User: The target is a DUF86 domain-containing protein from Ottowia oryzae.

Target sequence: MNFGRPEAYSIAPTAHILQKARDALAREDFDAAVIWSATAVEVAYVNKRIELEALDPDEGLSMVEVIKGRQELLEKIKTLAKLAGTNVGRCRHWQDLEPALNWRNRVIHRGTSVVPQTARQVLDTAEGVCEFIHGLQRPAQPANPAPATDPGGA

Starting minibinder sequence: MKELIKELFSNISKEDAEKVAKDKPGEYRFIYQTLKDLFQSKNPEEQLIQLHEEAKDDPEFSAIVFLAASNAAEDLEKEQ

Predicted starting complex, target first:
Amino acid sequence: MNFGRPEAYSIAPTAHILQKARDALAREDFDAAVIWSATAVEVAYVNKRIELEALDPDEGLSMVEVIKGRQELLEKIKTLAKLAGTNVGRCRHWQDLEPALNWRNRVIHRGTSVVPQTARQVLDTAEGVCEFIHGLQRPAQPANPAPATDPGGA
Amino acid sequence: MKELIKELFSNISKEDAEKVAKDKPGEYRFIYQTLKDLFQSKNPEEQLIQLHEEAKDDPEFSAIVFLAASNAAEDLEKEQ
């Protein structure tokens, strides 16, 4: 049963945003592919942060508005990985994320179409980072084992 | 292709470009891979000119593109 969760209210699913990036690439809208790719990483972060910290979805929308720069996003993903008991060294294409976000900034500032190879590389990077974020889970906590059983039973 | 790279980036010394790339190795590596793929594509000279137009107002970006293009062209020549 998956109803009653904040999923009925959603910041766009990461898969939907990635599909927008793929569709843009397929129609040779390379600037849009870069923009949607970067957005997918941001949305993946916000959705996973909400999931792992059991946040209200309205707080998630506020977090999207707060992510204002590429360095802030990189640090936030590093922190999220630590919360999940891992690190970004396990993220395929992690070292490519900052250059890919630099391209998003150039596209927004310049408005000039990027070459197709750039758009493909940015999308590949976003897919790898989004896959890593999607796989993050709370580690088994040595927290109090008692609280998880009593309130649900009533 | 080497001659076009020299023409487009004639205002950038290789020594200065190497300093910039050392400071930003992730950016260099990303752009190097883009250029290897670009040079094996359909219209590599036209696309390099386009990338140069993107970079020419950003000295650090131009330096990285210059070095990455030079090295990618050299490396692809050796693979033949």

All structures and binding effects here are computed predictions, not measurements.

In the first step, what does S41->K + D57->R do to the binder?

Reply: It is predicted to bind far more weakly. Binder loop residues S41 and D57 only graze target Q117 and R110, yet the variant has no reliable pose. R57 may repel R110, though either mutation could be responsible.

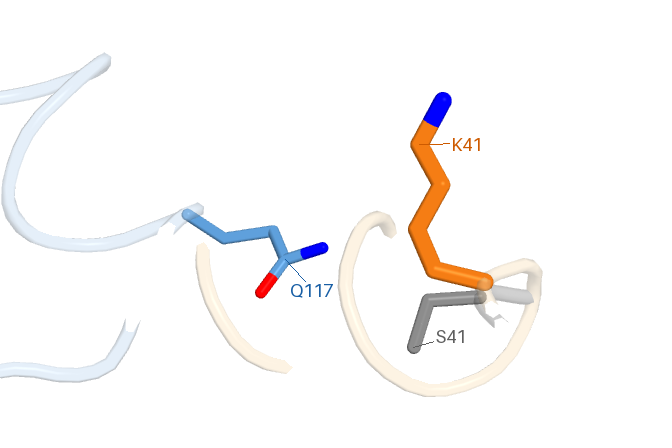
S41->K near target Q117, with the old side chain gray, the new one orange and target residues blue. The close-ups each come from a single predicted structure, whose polar contacts are dashed; the text goes by what most predictions agree on, which may be fewer bonds.

User: What about Q33->R + L38->V?

Reply: The modelled interface improves, and this becomes the parent sequence. On binder helix 3, R33 keeps the glutamine's packing against target Q121 and adds a salt bridge to target D96. V38 packs against target Q117, which leucine hardly reached. Binder T34 also gains contact with target T118, and binder Q47 a hydrogen bond to Q117. The charge pairing plausibly helps, but neither mutation is tested alone.

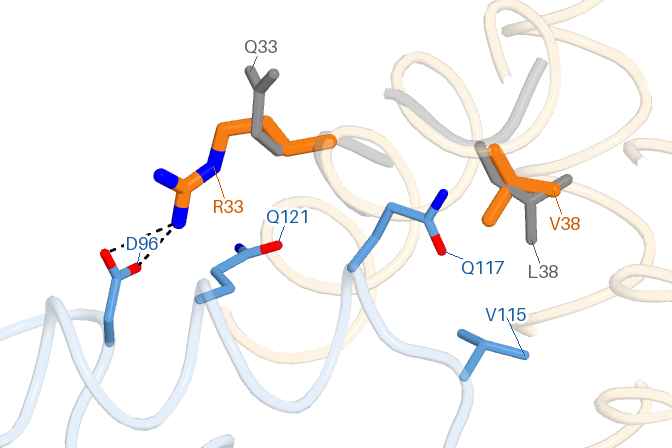
Q33->R + L38->V with target D96, V115, Q117 and Q121.

User: How does F30->A + E54->D fare?

Reply: It underperforms badly in silico, with no dependable placement. Binder F30 lies against target D96, P99, A100, W103, Q121 and V122, a patch alanine is probably too small to cover. Binder E54, on helix 4, is shortened too, where it meets target W103 and T112.

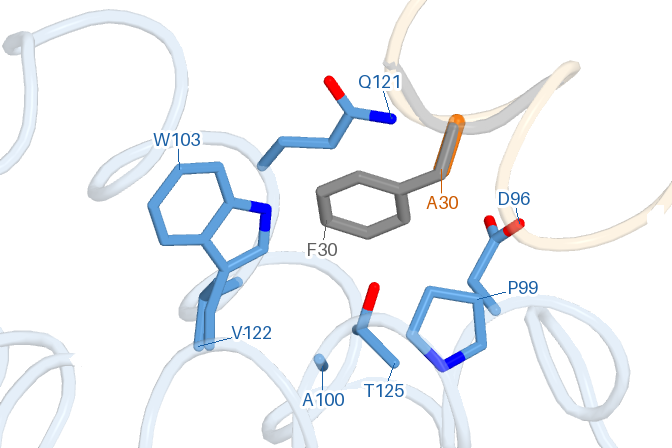
F30->A overlaid on the parent pose, with target D96, P99, A100, W103, Q121, V122 and T125.

User: And D37->E + L51->A?

Reply: This is predicted to be deleterious. Binder E37 keeps its contact with target Q117 and gains a salt bridge to target R120, but A51 loses the leucine's packing against target W103. Binder F30's backbone bond and R33's packing with target Q121 vanish, as does binder Q47's bond to Q117. These losses seem to outweigh the new charge pair.

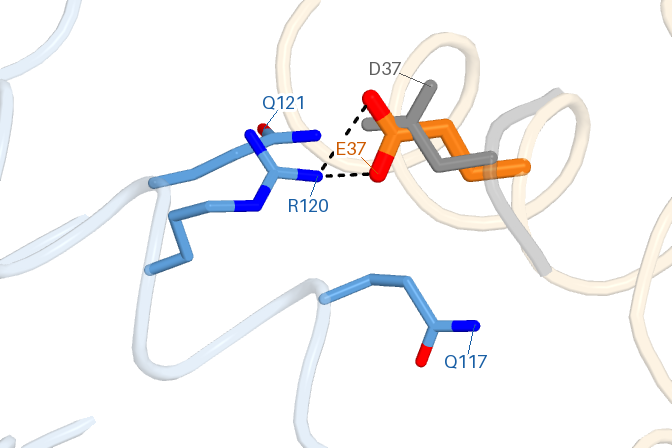
D37->E with target Q117, R120 and Q121.

User: What happens with F30->E + D57->E?

Reply: The modelled interface deteriorates sharply, and docking becomes uncertain. Binder E30 would put a negative charge against a largely nonpolar patch, beside target D96. That looks costlier than lengthening binder D57, which only skims target R110.

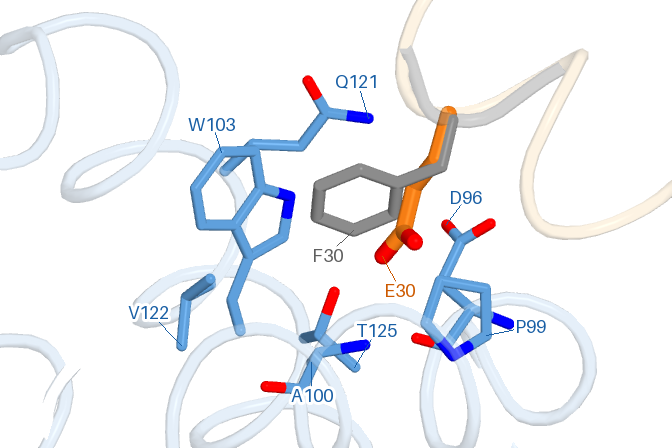
F30->E overlaid on the parent pose, with target D96, P99, A100, W103, Q121, V122 and T125.

User: What does E54->D + F61->D do?

Reply: The variant is predicted to bind more weakly. On binder helix 5, D61 trades the ring's packing against target W103 and R106 for salt bridges to R106 and R110. Binder D54 keeps target T112 but loses W103. Both mutations uncover the tryptophan, and exposed salt bridges apparently cannot compensate.

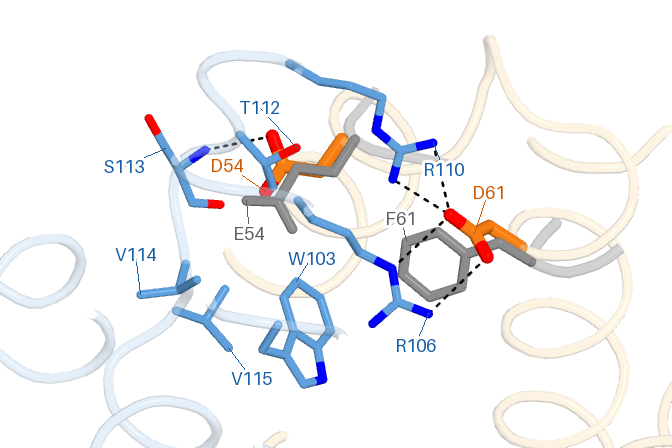
E54->D + F61->D with target W103, R106, R110 and T112 to V115.

User: How about R29->E + R33->E?

Reply: It is predicted to be strongly deleterious, leaving no trustworthy pose. Both binder arginines form salt bridges with target D96, so reversing their charges probably turns attraction into repulsion.

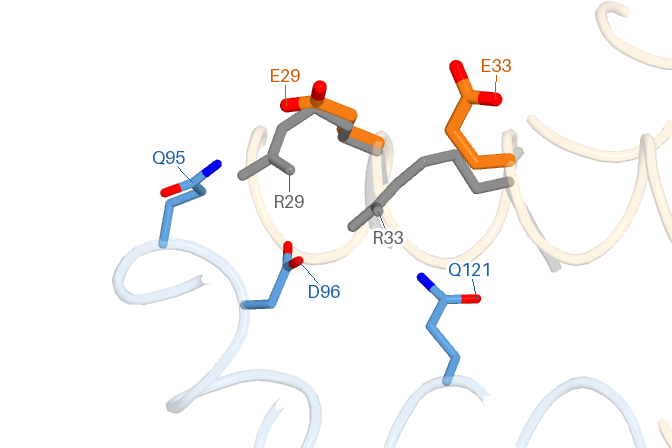
R29->E + R33->E overlaid on the parent pose, with target Q95, D96 and Q121.

User: And F30->Q + L51->E?

Reply: This falls far short in silico, and its binding mode is unresolved. Binder F30 and L51 both pack against target W103, and polar replacements likely suit that broad aromatic surface poorly.

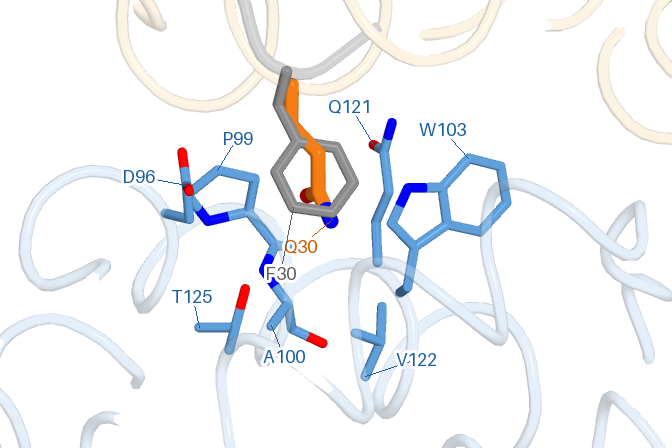
F30->Q with target D96, P99, A100, W103, Q121, V122 and T125.

User: What is the result of R29->Y + E54->Q?

Reply: Much weaker binding is predicted. Binder Y29 loses the salt bridge to target D96 and finds no lasting contact. Binder Q54 stays against target W103 and exchanges T112 packing for a hydrogen bond to the target's S113 backbone, while binder Q47 loses its bond to target Q117. The missing positive charge is a plausible cause.

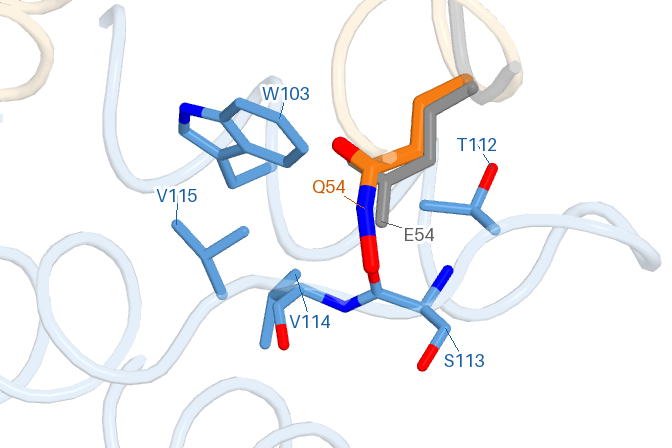
E54->Q with target W103 and T112 to V115.

User: What about T34->I + E54->N?

Reply: It outperforms the parent sequence in silico and replaces it. Binder I34 gives up threonine's hydrogen bonds to target Q121 but packs against Q117, T118 and Q121. Binder N54 retains target W103 and T112, and its amide, able to donate a hydrogen bond, engages the target's S113 backbone. Binder I31 also gains packing against W103. Either mutation, or both, may supply the gain.

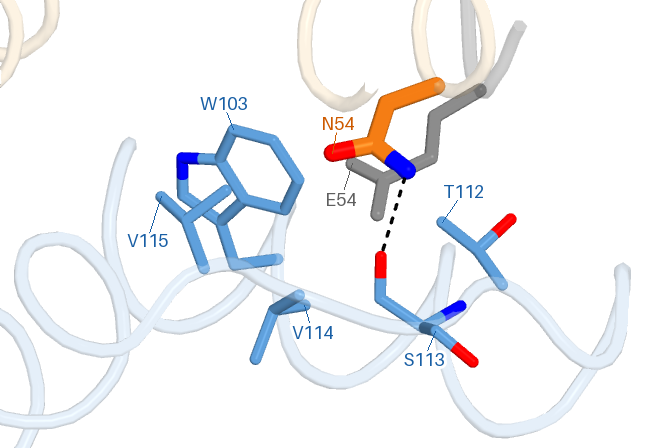
E54->N with target W103 and T112 to V115.

User: How does I34->R + D58->S fare?

Reply: The modelled interface deteriorates greatly, with no settled arrangement. A long, charged arginine may fit poorly where binder I34 rests against target Q117, T118 and Q121. S58 also removes a negative charge from a binder loop near target R110.

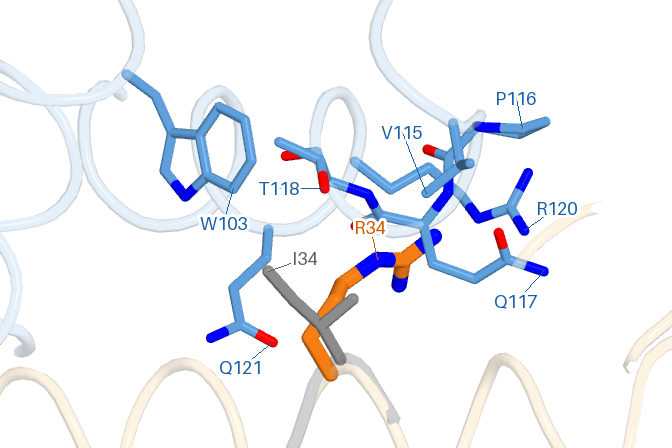
I34->R overlaid on the parent pose, with target W103, V115 to T118, R120 and Q121.

User: And E27->L + R29->Y?

Reply: The pair is predicted to be highly deleterious, and the pose is unreliable. Binder E27 packs against target P99, hydrogen-bonds to N102 and forms a salt bridge with R106; leucine can make neither polar interaction. Binder R29 now only brushes target Q95, though its charge may still matter.

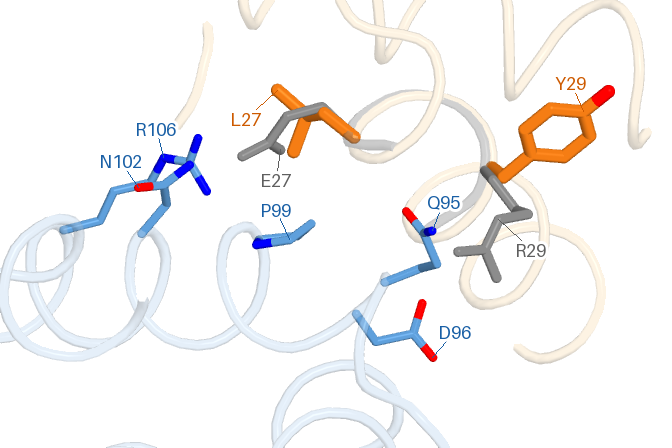
E27->L + R29->Y overlaid on the parent pose, with target Q95, D96, P99, N102 and R106.

User: What does R29->V + N54->T do?

Reply: It is expected to bind far more weakly, with no convincing placement. The shorter, branched T54 may miss the target's S113 backbone, which binder N54 reaches. R29 is lost too, although its slight contact with target Q95 explains little.

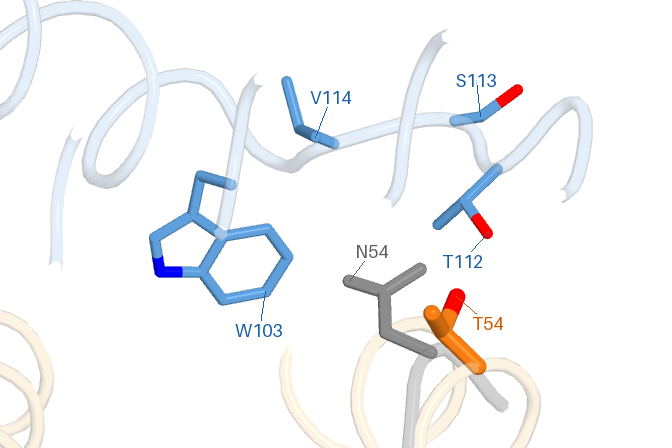
N54->T overlaid on the parent pose, with target W103 and T112 to V114.

User: How about R33->N + N54->Y?

Reply: This underperforms by a wide margin in silico, and no clear pose emerges. Binder N33 cannot form the salt bridge to target D96, and tyrosine may be too bulky for N54's place by target W103, T112 and S113.

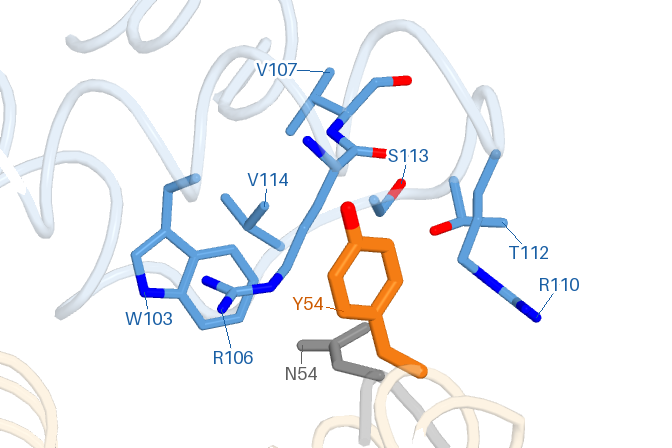
N54->Y with target W103, R106, V107, R110 and T112 to V114.

User: What happens with G26->I + R33->L?

Reply: Predicted binding is much weaker, and the docking is doubtful. Binder L33 again removes the charge facing target D96. Isoleucine could also crowd target P99, which binder G26 just skims.

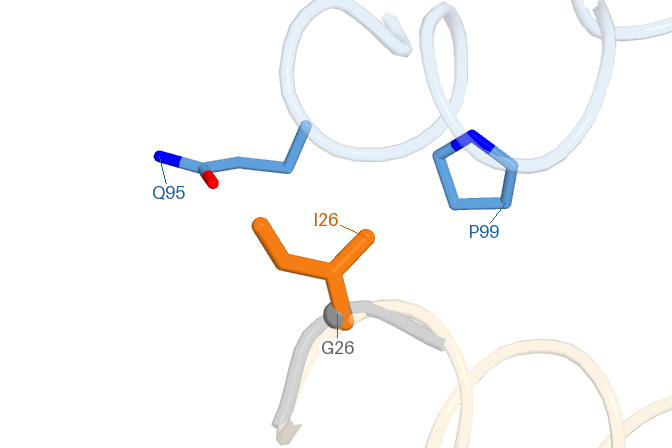
G26->I overlaid on the parent pose, with target Q95 and P99.

User: And D37->Y + V38->L?

Reply: The modelled interface deteriorates severely, leaving no credible pose. Binder D37 and V38 both pack against target Q117, so two larger residues may crowd it. The starting design accommodates L38, which casts more suspicion on the tyrosine.

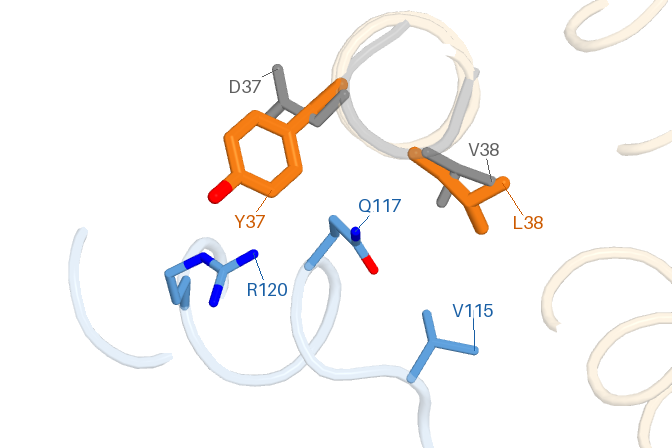
D37->Y + V38->L overlaid on the parent pose, with target V115, Q117 and R120.

User: What is the effect of G26->M + N54->S?

Reply: It underperforms in silico. Binder M26 gains packing against target Q95, but S54 only grazes target T112 and S113, losing the backbone bond and the W103 contact. Binder I31 loses W103 as well. Serine seems too short here.

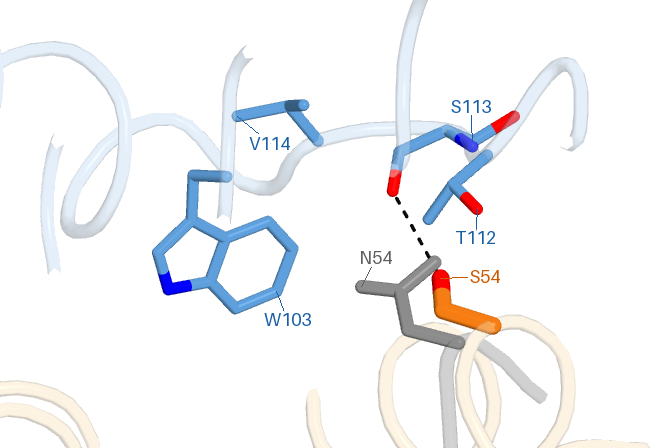
N54->S with target W103 and T112 to V114.

User: What about I31->N + D58->E?

Reply: This is predicted to bind more tightly and becomes the parent sequence. Binder N31 swaps packing against target W103 for a hydrogen bond to it. Where D58 hardly reached target R110, the longer E58 packs against R106 and forms salt bridges with both arginines. Binder R33 gains a hydrogen bond to target Q121, while binder E27's salt bridge to R106 and F30's backbone bond to Q121 disappear. The two mutations' shares cannot be separated.

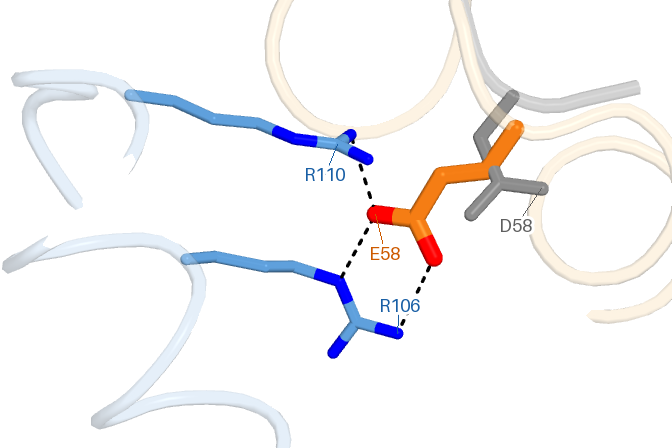
D58->E with target R106 and R110.

User: Which design is best overall?

Reply: The one carrying I31->N + Q33->R + T34->I + L38->V + E54->N + D58->E. It is predicted to bind far more tightly than the starting design, with a confidently modelled interface.

Final sequence: MKELIKELFSNISKEDAEKVAKDKPGEYRFNYRILKDVFQSKNPEEQLIQLHENAKDEPEFSAIVFLAASNAAEDLEKEQ

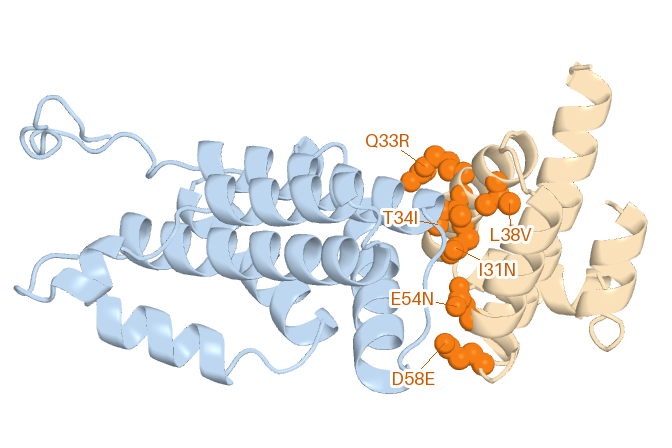
The final complex, with the target pale blue, the binder pale orange and mutated side chains as orange spheres.

User: What does this target want from a binder?

Reply: The predictions favor large hydrophobic residues around target W103: binder F30, which also covers P99, A100 and V122, along with L51 and F61. Binder I34, D37 and V38 pack against target Q117, with I34 extending to T118 and Q121.

They also favor complementary charges, with binder R33 facing target D96 and binder E58 reaching target R106 and R110. Binder amides supply hydrogen bonds: N31 to target W103, Q47 to Q117, and Q50 and N54 to the S113 backbone. Binder E27 bonds to target N102.

Because mutations come in pairs, individual effects remain inferences. The predictions disfavor small or polar residues at binder positions 30, 51 and 61, and much smaller or bulkier ones at 54. They also disfavor losing R33, or R29 despite its faint contact, and adding salt bridges at the expense of packing against target W103.